User: The target is a signal transducing protein from Flavobacteriia. Its site spans strands, a helix and nearby loops, and the binder is a nanobody.

Target sequence: MKKEHENLKFVTLETFSNLWTAEVVKNRLMEEGIRAHIANPYVNYSFGPTVLEGFRLQVEQDQFLKALNIYKNTLQD

Starting nanobody: QLQLVESGGGLVQAGGSMRLSCAASRNIDYYLLGWHRQAPGKQRELVAKIGSVLAEYADSVKGRFTISRDNTKNTVYLQMNSLKVEDTAVYYCAARDYNTDEDYWGQGTQVTVSS

The predicted pose of the binder on its target:
Amino acid sequence: MKKEHENLKFVTLETFSNLWTAEVVKNRLMEEGIRAHIANPYVNYSFGPTVLEGFRLQVEQDQFLKALNIYKNTLQD
Amino acid sequence: QLQLVESGGGLVQAGGSMRLSCAASRNIDYYLLGWHRQAPGKQRELVAKIGSVLAEYADSVKGRFTISRDNTKNTVYLQMNSLKVEDTAVYYCAARDYNTDEDYWGQGTQVTVSS
Repeated sequence: MKKEHENLKFVTLETFSNLWTAEVVKNRLMEEGIRAHIANPYVNYSFGPTVLEGFRLQVEQDQFLKALNIYKNTLQD
Repeated sequence: QLQLVESGGGLVQAGGSMRLSCAASRNIDYYLLGWHRQAPGKQRELVAKIGSVLAEYADSVKGRFTISRDNTKNTVYLQMNSLKVEDTAVYYCAARDYNTDEDYWGQGTQVTVSS
């Protein structure tokens, strides 16, 4: 890909309460050629006063639908 | 700006079922979606939230309520089974934009559970 690809926009595929689970899914995605990373935990006051949103697993925007399909199959296990 | 419109509320007998819908004005692929409720004189509380796949529920509704989303219809649902009088509240659809961390709320729909 070109110079434009190096400024890729990442979007959140899912949030996890557990880093271990996020890492397992991330690794599965990367095995299938998805560019993915995990962002630090967030606190989400709008969805509850003390609810931690968790670890955001992010993927390249143009791979979102492919990543979602891989992710869904992973959870069926 | 994302707009959310709830529907499906009304009166139901205890033990009954009801399905709420929330239509979004645009694509919801990248949003955390949820349902909150507020009973008279109480604070608004989270009922259920759903990311792309994973759903989480308040303890008081686990096993009775199911949240789901249909991104092709830009719609989120709340299936409520085995309703109790204490489930009586105004139910609000909510969405969080993961990119901006901005939250959007619907106007609410009344659910009344009679004994």

How do they meet?

Expert: All structures and binding effects described here come from computational prediction, not from laboratory measurement. Numbering runs sequentially along each chain, without an antibody scheme. The binder's CDR1 loop rests on target Val11 and Phe64, CDR2 lies along the strand bearing target Glu14, and CDR3 joins framework residues around target Phe47.

User: What does the binder substitution p.Ser52Phe do in CDR2?

Expert: This mutant is inferior to the start by the score. Binder Ser52 hydrogen-bonds to the backbone of target Leu13, while its own backbone bonds to target Glu14. With phenylalanine, no reliable pose emerges, so crowding is only a possible explanation.

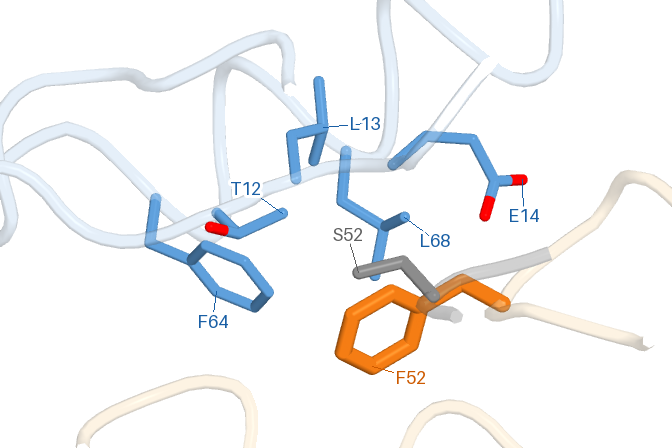
The p.Ser52Phe substitution near target Leu13 and Glu14, with the old side chain gray, the new one orange and target residues blue. In every panel, a dashed line is a polar contact in that particular model; the text goes by what most predictions agree on, which may be fewer bonds.

User: And p.Ser52Pro with p.Tyr98Phe in CDR3?

Expert: The score is about level, so the starting design stays. Proline trades serine's hydrogen bonds for contact with target Leu68. Binder Tyr98 touches target Thr12 and Thr15 and bonds through its backbone to target Arg56, whereas phenylalanine lies against target Thr12, Leu13 and Phe64. The pose shifts, and new nonpolar contacts may offset the lost bonds.

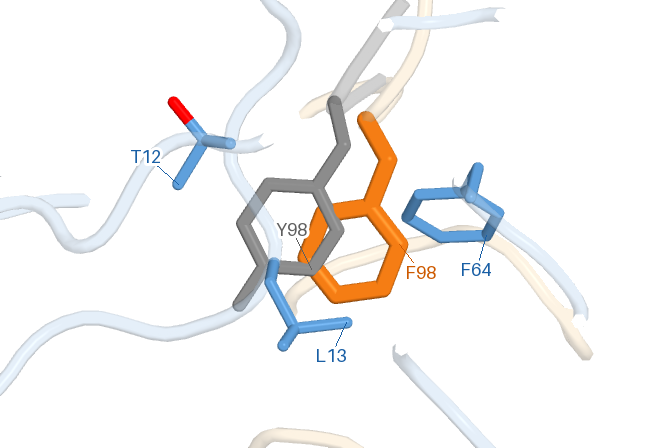
The p.Tyr98Phe substitution beside target Thr12, Leu13 and Phe64, with the old binder overlaid on the new pose.

User: What about p.Tyr30Trp in CDR1 with p.Arg96His in CDR3?

Expert: The pair is superior by the score and becomes the best design so far. Tryptophan keeps tyrosine's contacts with target Val11 and Phe64 and also reaches Gln61. Histidine gives up arginine's hydrogen bond to target Asn44, stays against target Phe47 and adds target Leu52. It also removes a positive charge close to target Arg56. Broader packing or reduced repulsion could explain the gain, but neither substitution is tested alone.

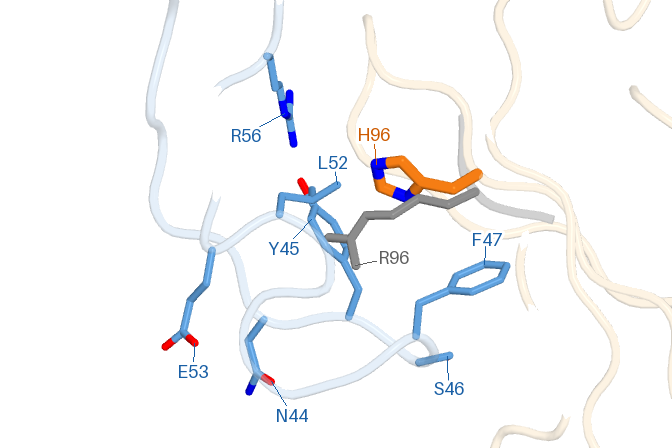
The p.Arg96His substitution among target Asn44, Phe47, Leu52 and Arg56.

User: On that background, how does p.Ser52Tyr fare?

Expert: By the score, it is inferior. The ring meets target Leu13, Phe64 and Leu68, but both of serine's hydrogen bonds disappear. The binder shifts, and its Asp29 and Trp30 lose contacts, suggesting that making room for the ring disturbs CDR1.

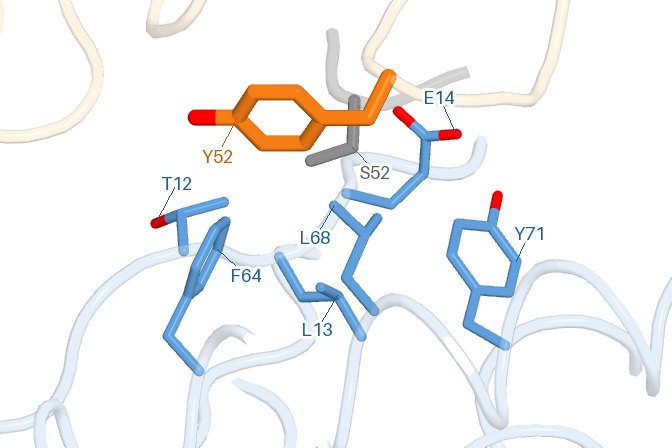
The p.Ser52Tyr substitution near target Leu13, Glu14, Phe64 and Leu68.

User: What happens with p.Thr100Val in CDR3?

Expert: It is superior by the score and is carried forward. Valine replaces threonine's hydroxyl with a methyl group, but neither residue touches the target consistently, so the contacts do not explain the gain.

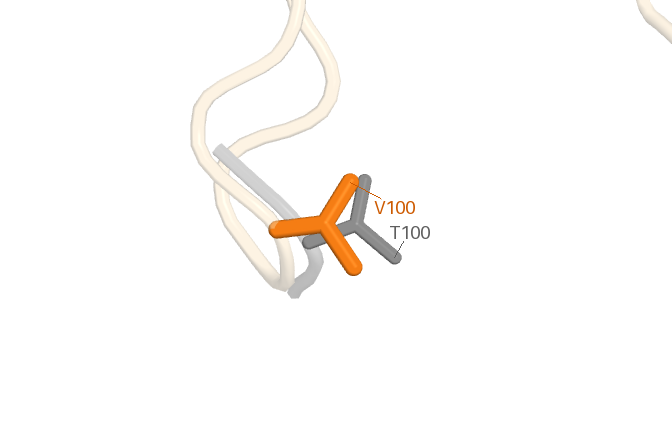
The p.Thr100Val substitution, with no target residue near enough to draw.

User: With binder Val100 in place, what does p.Ser52Phe do?

Expert: The mutant is inferior by the score to the best design so far. Phenylalanine keeps the backbone bond to target Glu14 and lies against target Leu13, Phe64 and Leu68, but loses the bond to Leu13. As with tyrosine, the pose moves and CDR1 sheds contacts, probably to accommodate the bulk.

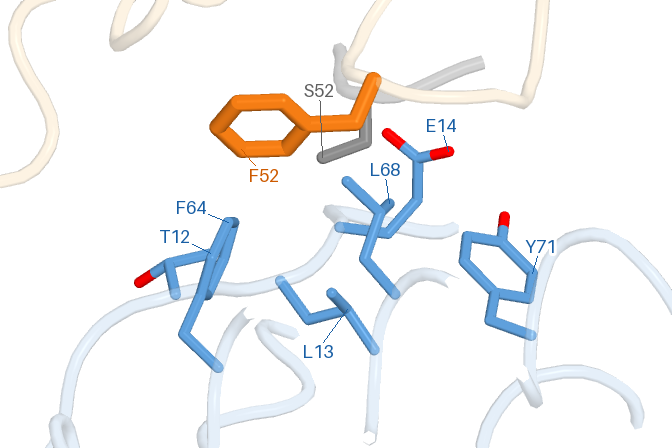
The p.Ser52Phe substitution beside target Leu13, Glu14, Phe64 and Leu68.

User: How about p.Ser52Asp with p.Tyr98Phe?

Expert: That combination is far inferior by the score, and its placement is uncertain. In the best design so far, binder Tyr98 hydrogen-bonds to target Thr15. Phenylalanine lacks its hydroxyl, while aspartate would put a negative charge near target Glu14. Either change could contribute.

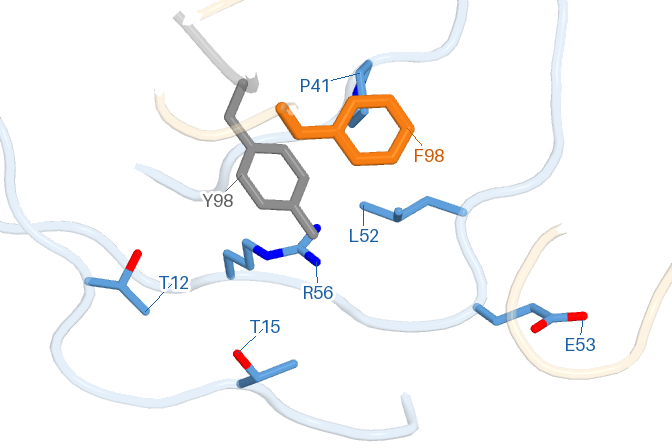
The p.Tyr98Phe substitution near target Thr12, Thr15 and Arg56.

User: What of p.Leu54Trp in CDR2 with p.Asp101Leu in CDR3?

Expert: By the score, this mutant is greatly inferior. Binder Leu54 rests on target Glu14 and Phe16, with a backbone bond to Glu14. Tryptophan hydrogen-bonds to target Glu14 and Thr15, but loses the original backbone bond and the Phe16 contact. At binder position 101, leucine touches target Tyr42, replacing aspartate's contact with target Val43 and salt bridge to target Arg56. The two effects cannot be separated here.

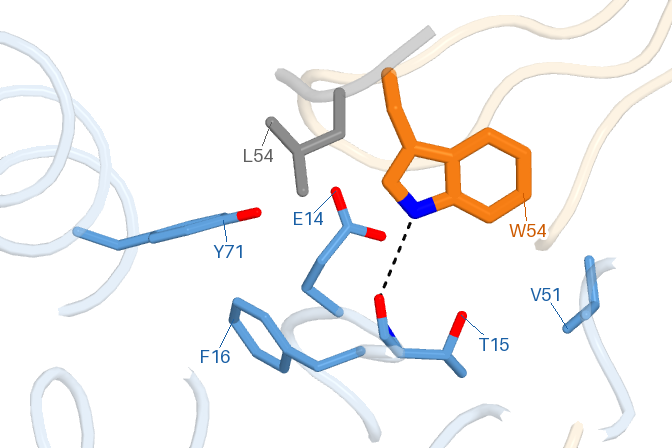
The p.Leu54Trp substitution beside target Glu14, Thr15 and Phe16.

User: And p.Gly51Arg with p.Leu54Tyr, both in CDR2?

Expert: The result is inferior by the score. Glycine only grazes target Glu14, whereas arginine forms a salt bridge with it. Tyrosine exchanges target Phe16 for Leu75. However, binder positions 52, 53 and 54 all lose their backbone bonds to Glu14, which may outweigh the new charge pair.

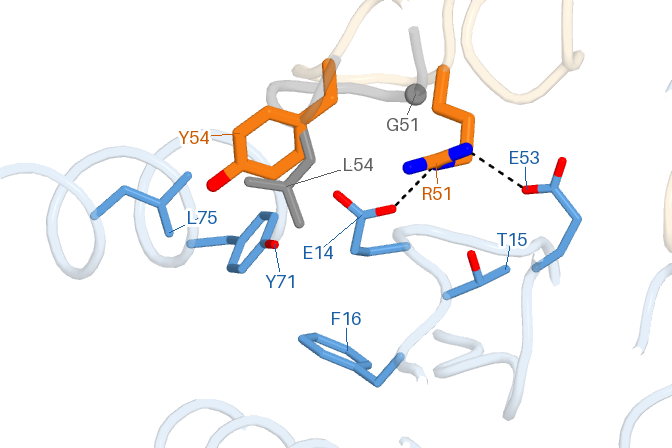
The p.Gly51Arg and p.Leu54Tyr substitutions near target Glu14, Phe16 and Leu75.

User: What do p.Ser52Asn and p.Tyr98Asn do together?

Expert: They make a mutant that is inferior by the score. Binder Asn52 preserves serine's bonds and adds contact with target Leu68. Binder Asn98 still bonds to target Thr15 and Arg56, but lacks tyrosine's contact with Thr12, and the pose shifts. Keeping the hydrogen bonds appears insufficient when the shapes change.

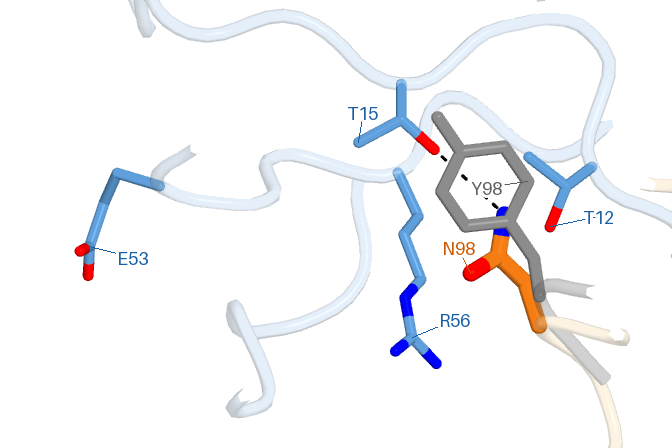
The p.Tyr98Asn substitution among target Thr12, Thr15 and Arg56.

User: How does p.Tyr98Arg fare alone?

Expert: It is far inferior by the score, and the prediction settles on no dependable arrangement. Tyrosine lies against target Thr12 and Arg56, so arginine would remove an aromatic surface and might bring two positive charges together.

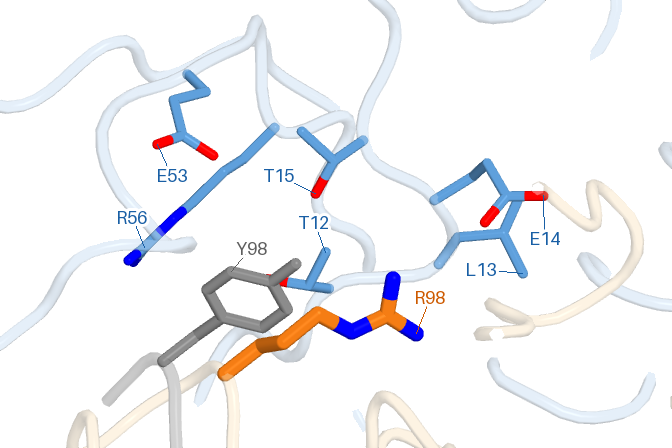
The p.Tyr98Arg substitution near target Thr12, Thr15 and Arg56.

User: What about p.Glu56Met in CDR2 with p.Asp101Ser?

Expert: Far superior by the score, this mutant becomes the best design so far. Binder position 56 has no consistent target contact before or after. Serine at 101 has none either, giving up target Val43 and the salt bridge to target Arg56. Elsewhere, binder His36 gains contact with target Phe47, while binder Lys49 leaves target Val51. These changes do not readily explain so large a gain, though the salt bridge is evidently dispensable here.

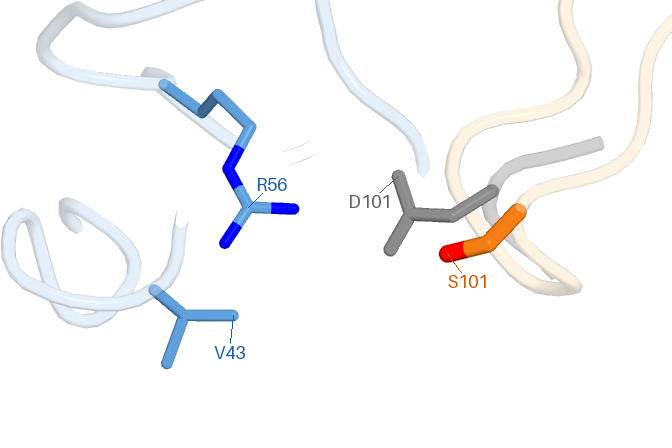
The p.Asp101Ser substitution with target Val43 and Arg56.

User: From there, what do p.Ser52Tyr and p.His96Val do?

Expert: The score rates them far inferior, and no trustworthy pose results. Binder His96 now sits against target Tyr45 and Phe47 and bonds to the backbone of target Ser46. Valine's side chain cannot hydrogen-bond, which may compound the earlier difficulty with tyrosine at 52.

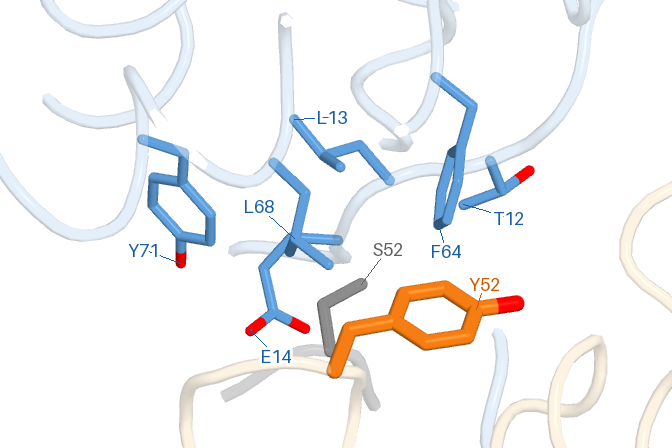
The p.Ser52Tyr substitution beside target Leu13, Glu14 and Leu68.

User: And p.Gly51Ser with p.Asn99Gln in CDR3?

Expert: This pair is greatly inferior by the score, with its docking unresolved. Binder Asn99 bonds to the backbone of target Phe10, and the longer glutamine might misalign that bond. Serine might also constrain the loop where glycine skims target Glu14.

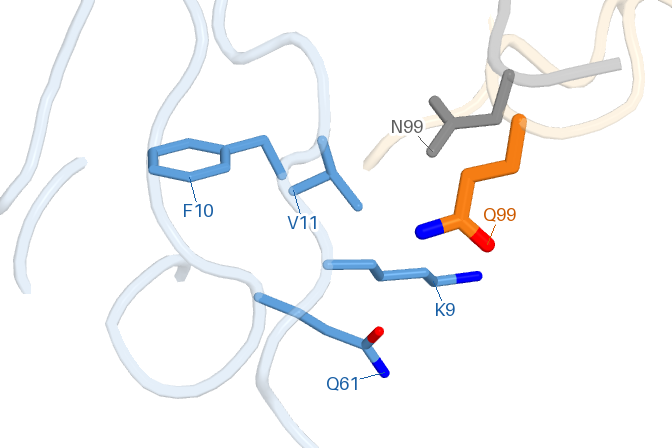
The p.Asn99Gln substitution near target Phe10 and Val11, with the mutant overlaid on the earlier pose.

User: What happens with p.His96Tyr and p.Tyr98Trp?

Expert: By the score, they are far inferior. Binder Tyr96 touches target Asn44 and Phe47, losing histidine's contact with Tyr45 and bond to Ser46. Binder Trp98 keeps target Arg56 and gains Tyr42, but loses Thr12, Tyr45 and the bond to Thr15. The larger rings seem to fit this region poorly together.

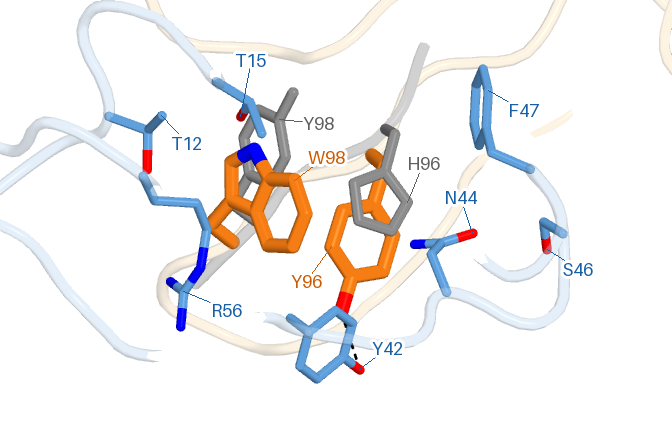
The p.His96Tyr and p.Tyr98Trp substitutions among target Tyr42, Asn44, Phe47 and Arg56.

User: How about p.Val53Ala in CDR2 with p.Tyr98Met?

Expert: The mutant is inferior by a wide margin on the score and cannot be placed reliably. Binder Val53 nestles against Tyr71, Lys72 and Leu75 on the target helix. Alanine would fill less of that space, while methionine lacks tyrosine's ring and hydroxyl. Both losses may matter.

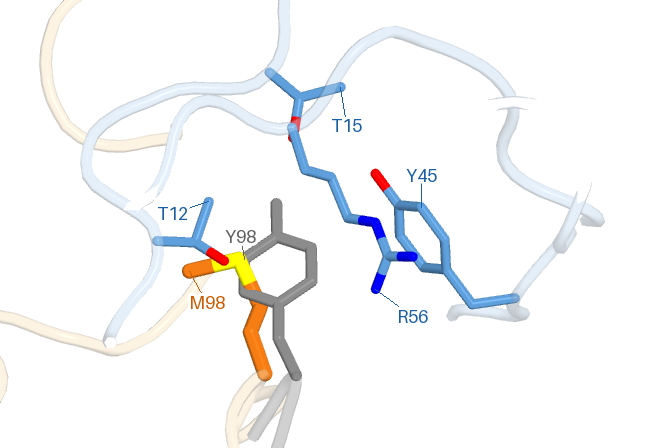
The p.Tyr98Met substitution near target Thr12, Thr15, Tyr45 and Arg56, with the mutant overlaid on the earlier pose.

User: What does p.Val53His do alone?

Expert: It is far inferior by the score, leaving the pose in doubt. Valine combines its helix contacts with a backbone bond to target Glu14. A larger, more polar ring probably suits that space between strand and helix poorly.

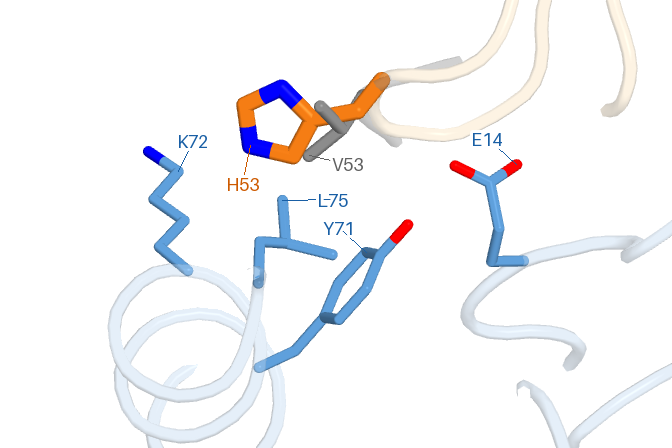
The p.Val53His substitution beside target Glu14, Tyr71, Lys72 and Leu75.

User: And p.Ala95Leu with p.Tyr98Ser, both in CDR3?

Expert: The score puts this mutant as greatly inferior. Alanine and leucine alike only brush target Phe47. Serine bonds to target Thr12 but loses tyrosine's packing against Thr12, Tyr45 and Arg56 and its bond to Thr15. That loss is a plausible cause, although an effect of leucine is not excluded.

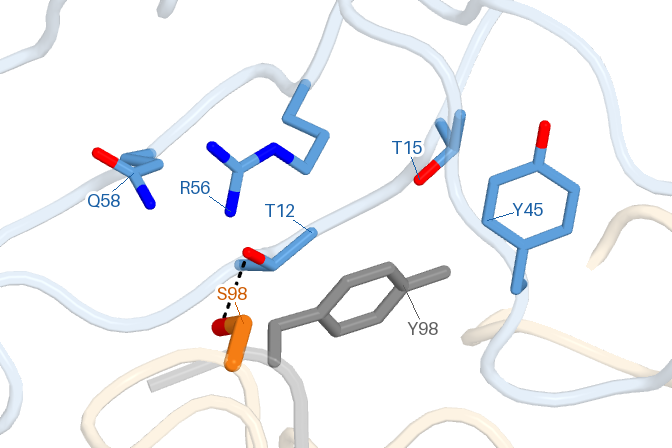
The p.Tyr98Ser substitution among target Thr12, Thr15, Tyr45 and Arg56.

User: Which design is best overall?

Expert: The one carrying p.Tyr30Trp, p.Glu56Met, p.Arg96His, p.Thr100Val and p.Asp101Ser. It is far superior to the start by the score, and its interface is predicted with confidence.

Final sequence: QLQLVESGGGLVQAGGSMRLSCAASRNIDWYLLGWHRQAPGKQRELVAKIGSVLAMYADSVKGRFTISRDNTKNTVYLQMNSLKVEDTAVYYCAAHDYNVSEDYWGQGTQVTVSS

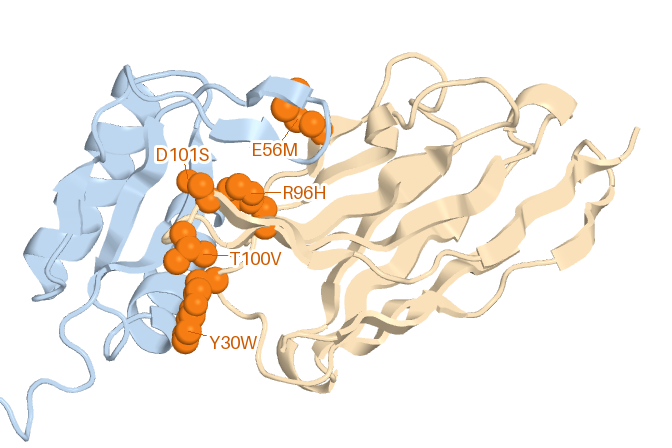
The final complex, with the target pale blue, the binder pale orange and side chains that differ from the start as orange spheres.

User: What does this target want from a binder?

Expert: The predictions favor a compact CDR2, with Gly51 followed by Ser52, Val53 and Leu54, those three bonding through their backbones to target Glu14. Small, polar Ser52 fits beside the strand, nonpolar Val53 meets the helix, and Leu54 covers target Phe16.

They also favor rings at three binder positions: Trp30 against target Val11, Gln61 and Phe64; His96 against target Tyr45 and Phe47; and Tyr98 against target Arg56, with a hydrogen bond to Thr15. Binder Asn99 bonds to the target backbone, and framework residues help enclose target Phe47. Uncharged residues at binder positions 56, 100 and 101 accompany gains without consistent contacts of their own.

The predictions argue against aromatic bulk at binder position 52, histidine at 53, and probably positive charge near target Arg56. No mutant replacing binder Ser52 or Tyr98 comes out ahead, and only the proline and phenylalanine pairing draws level, in a shifted pose.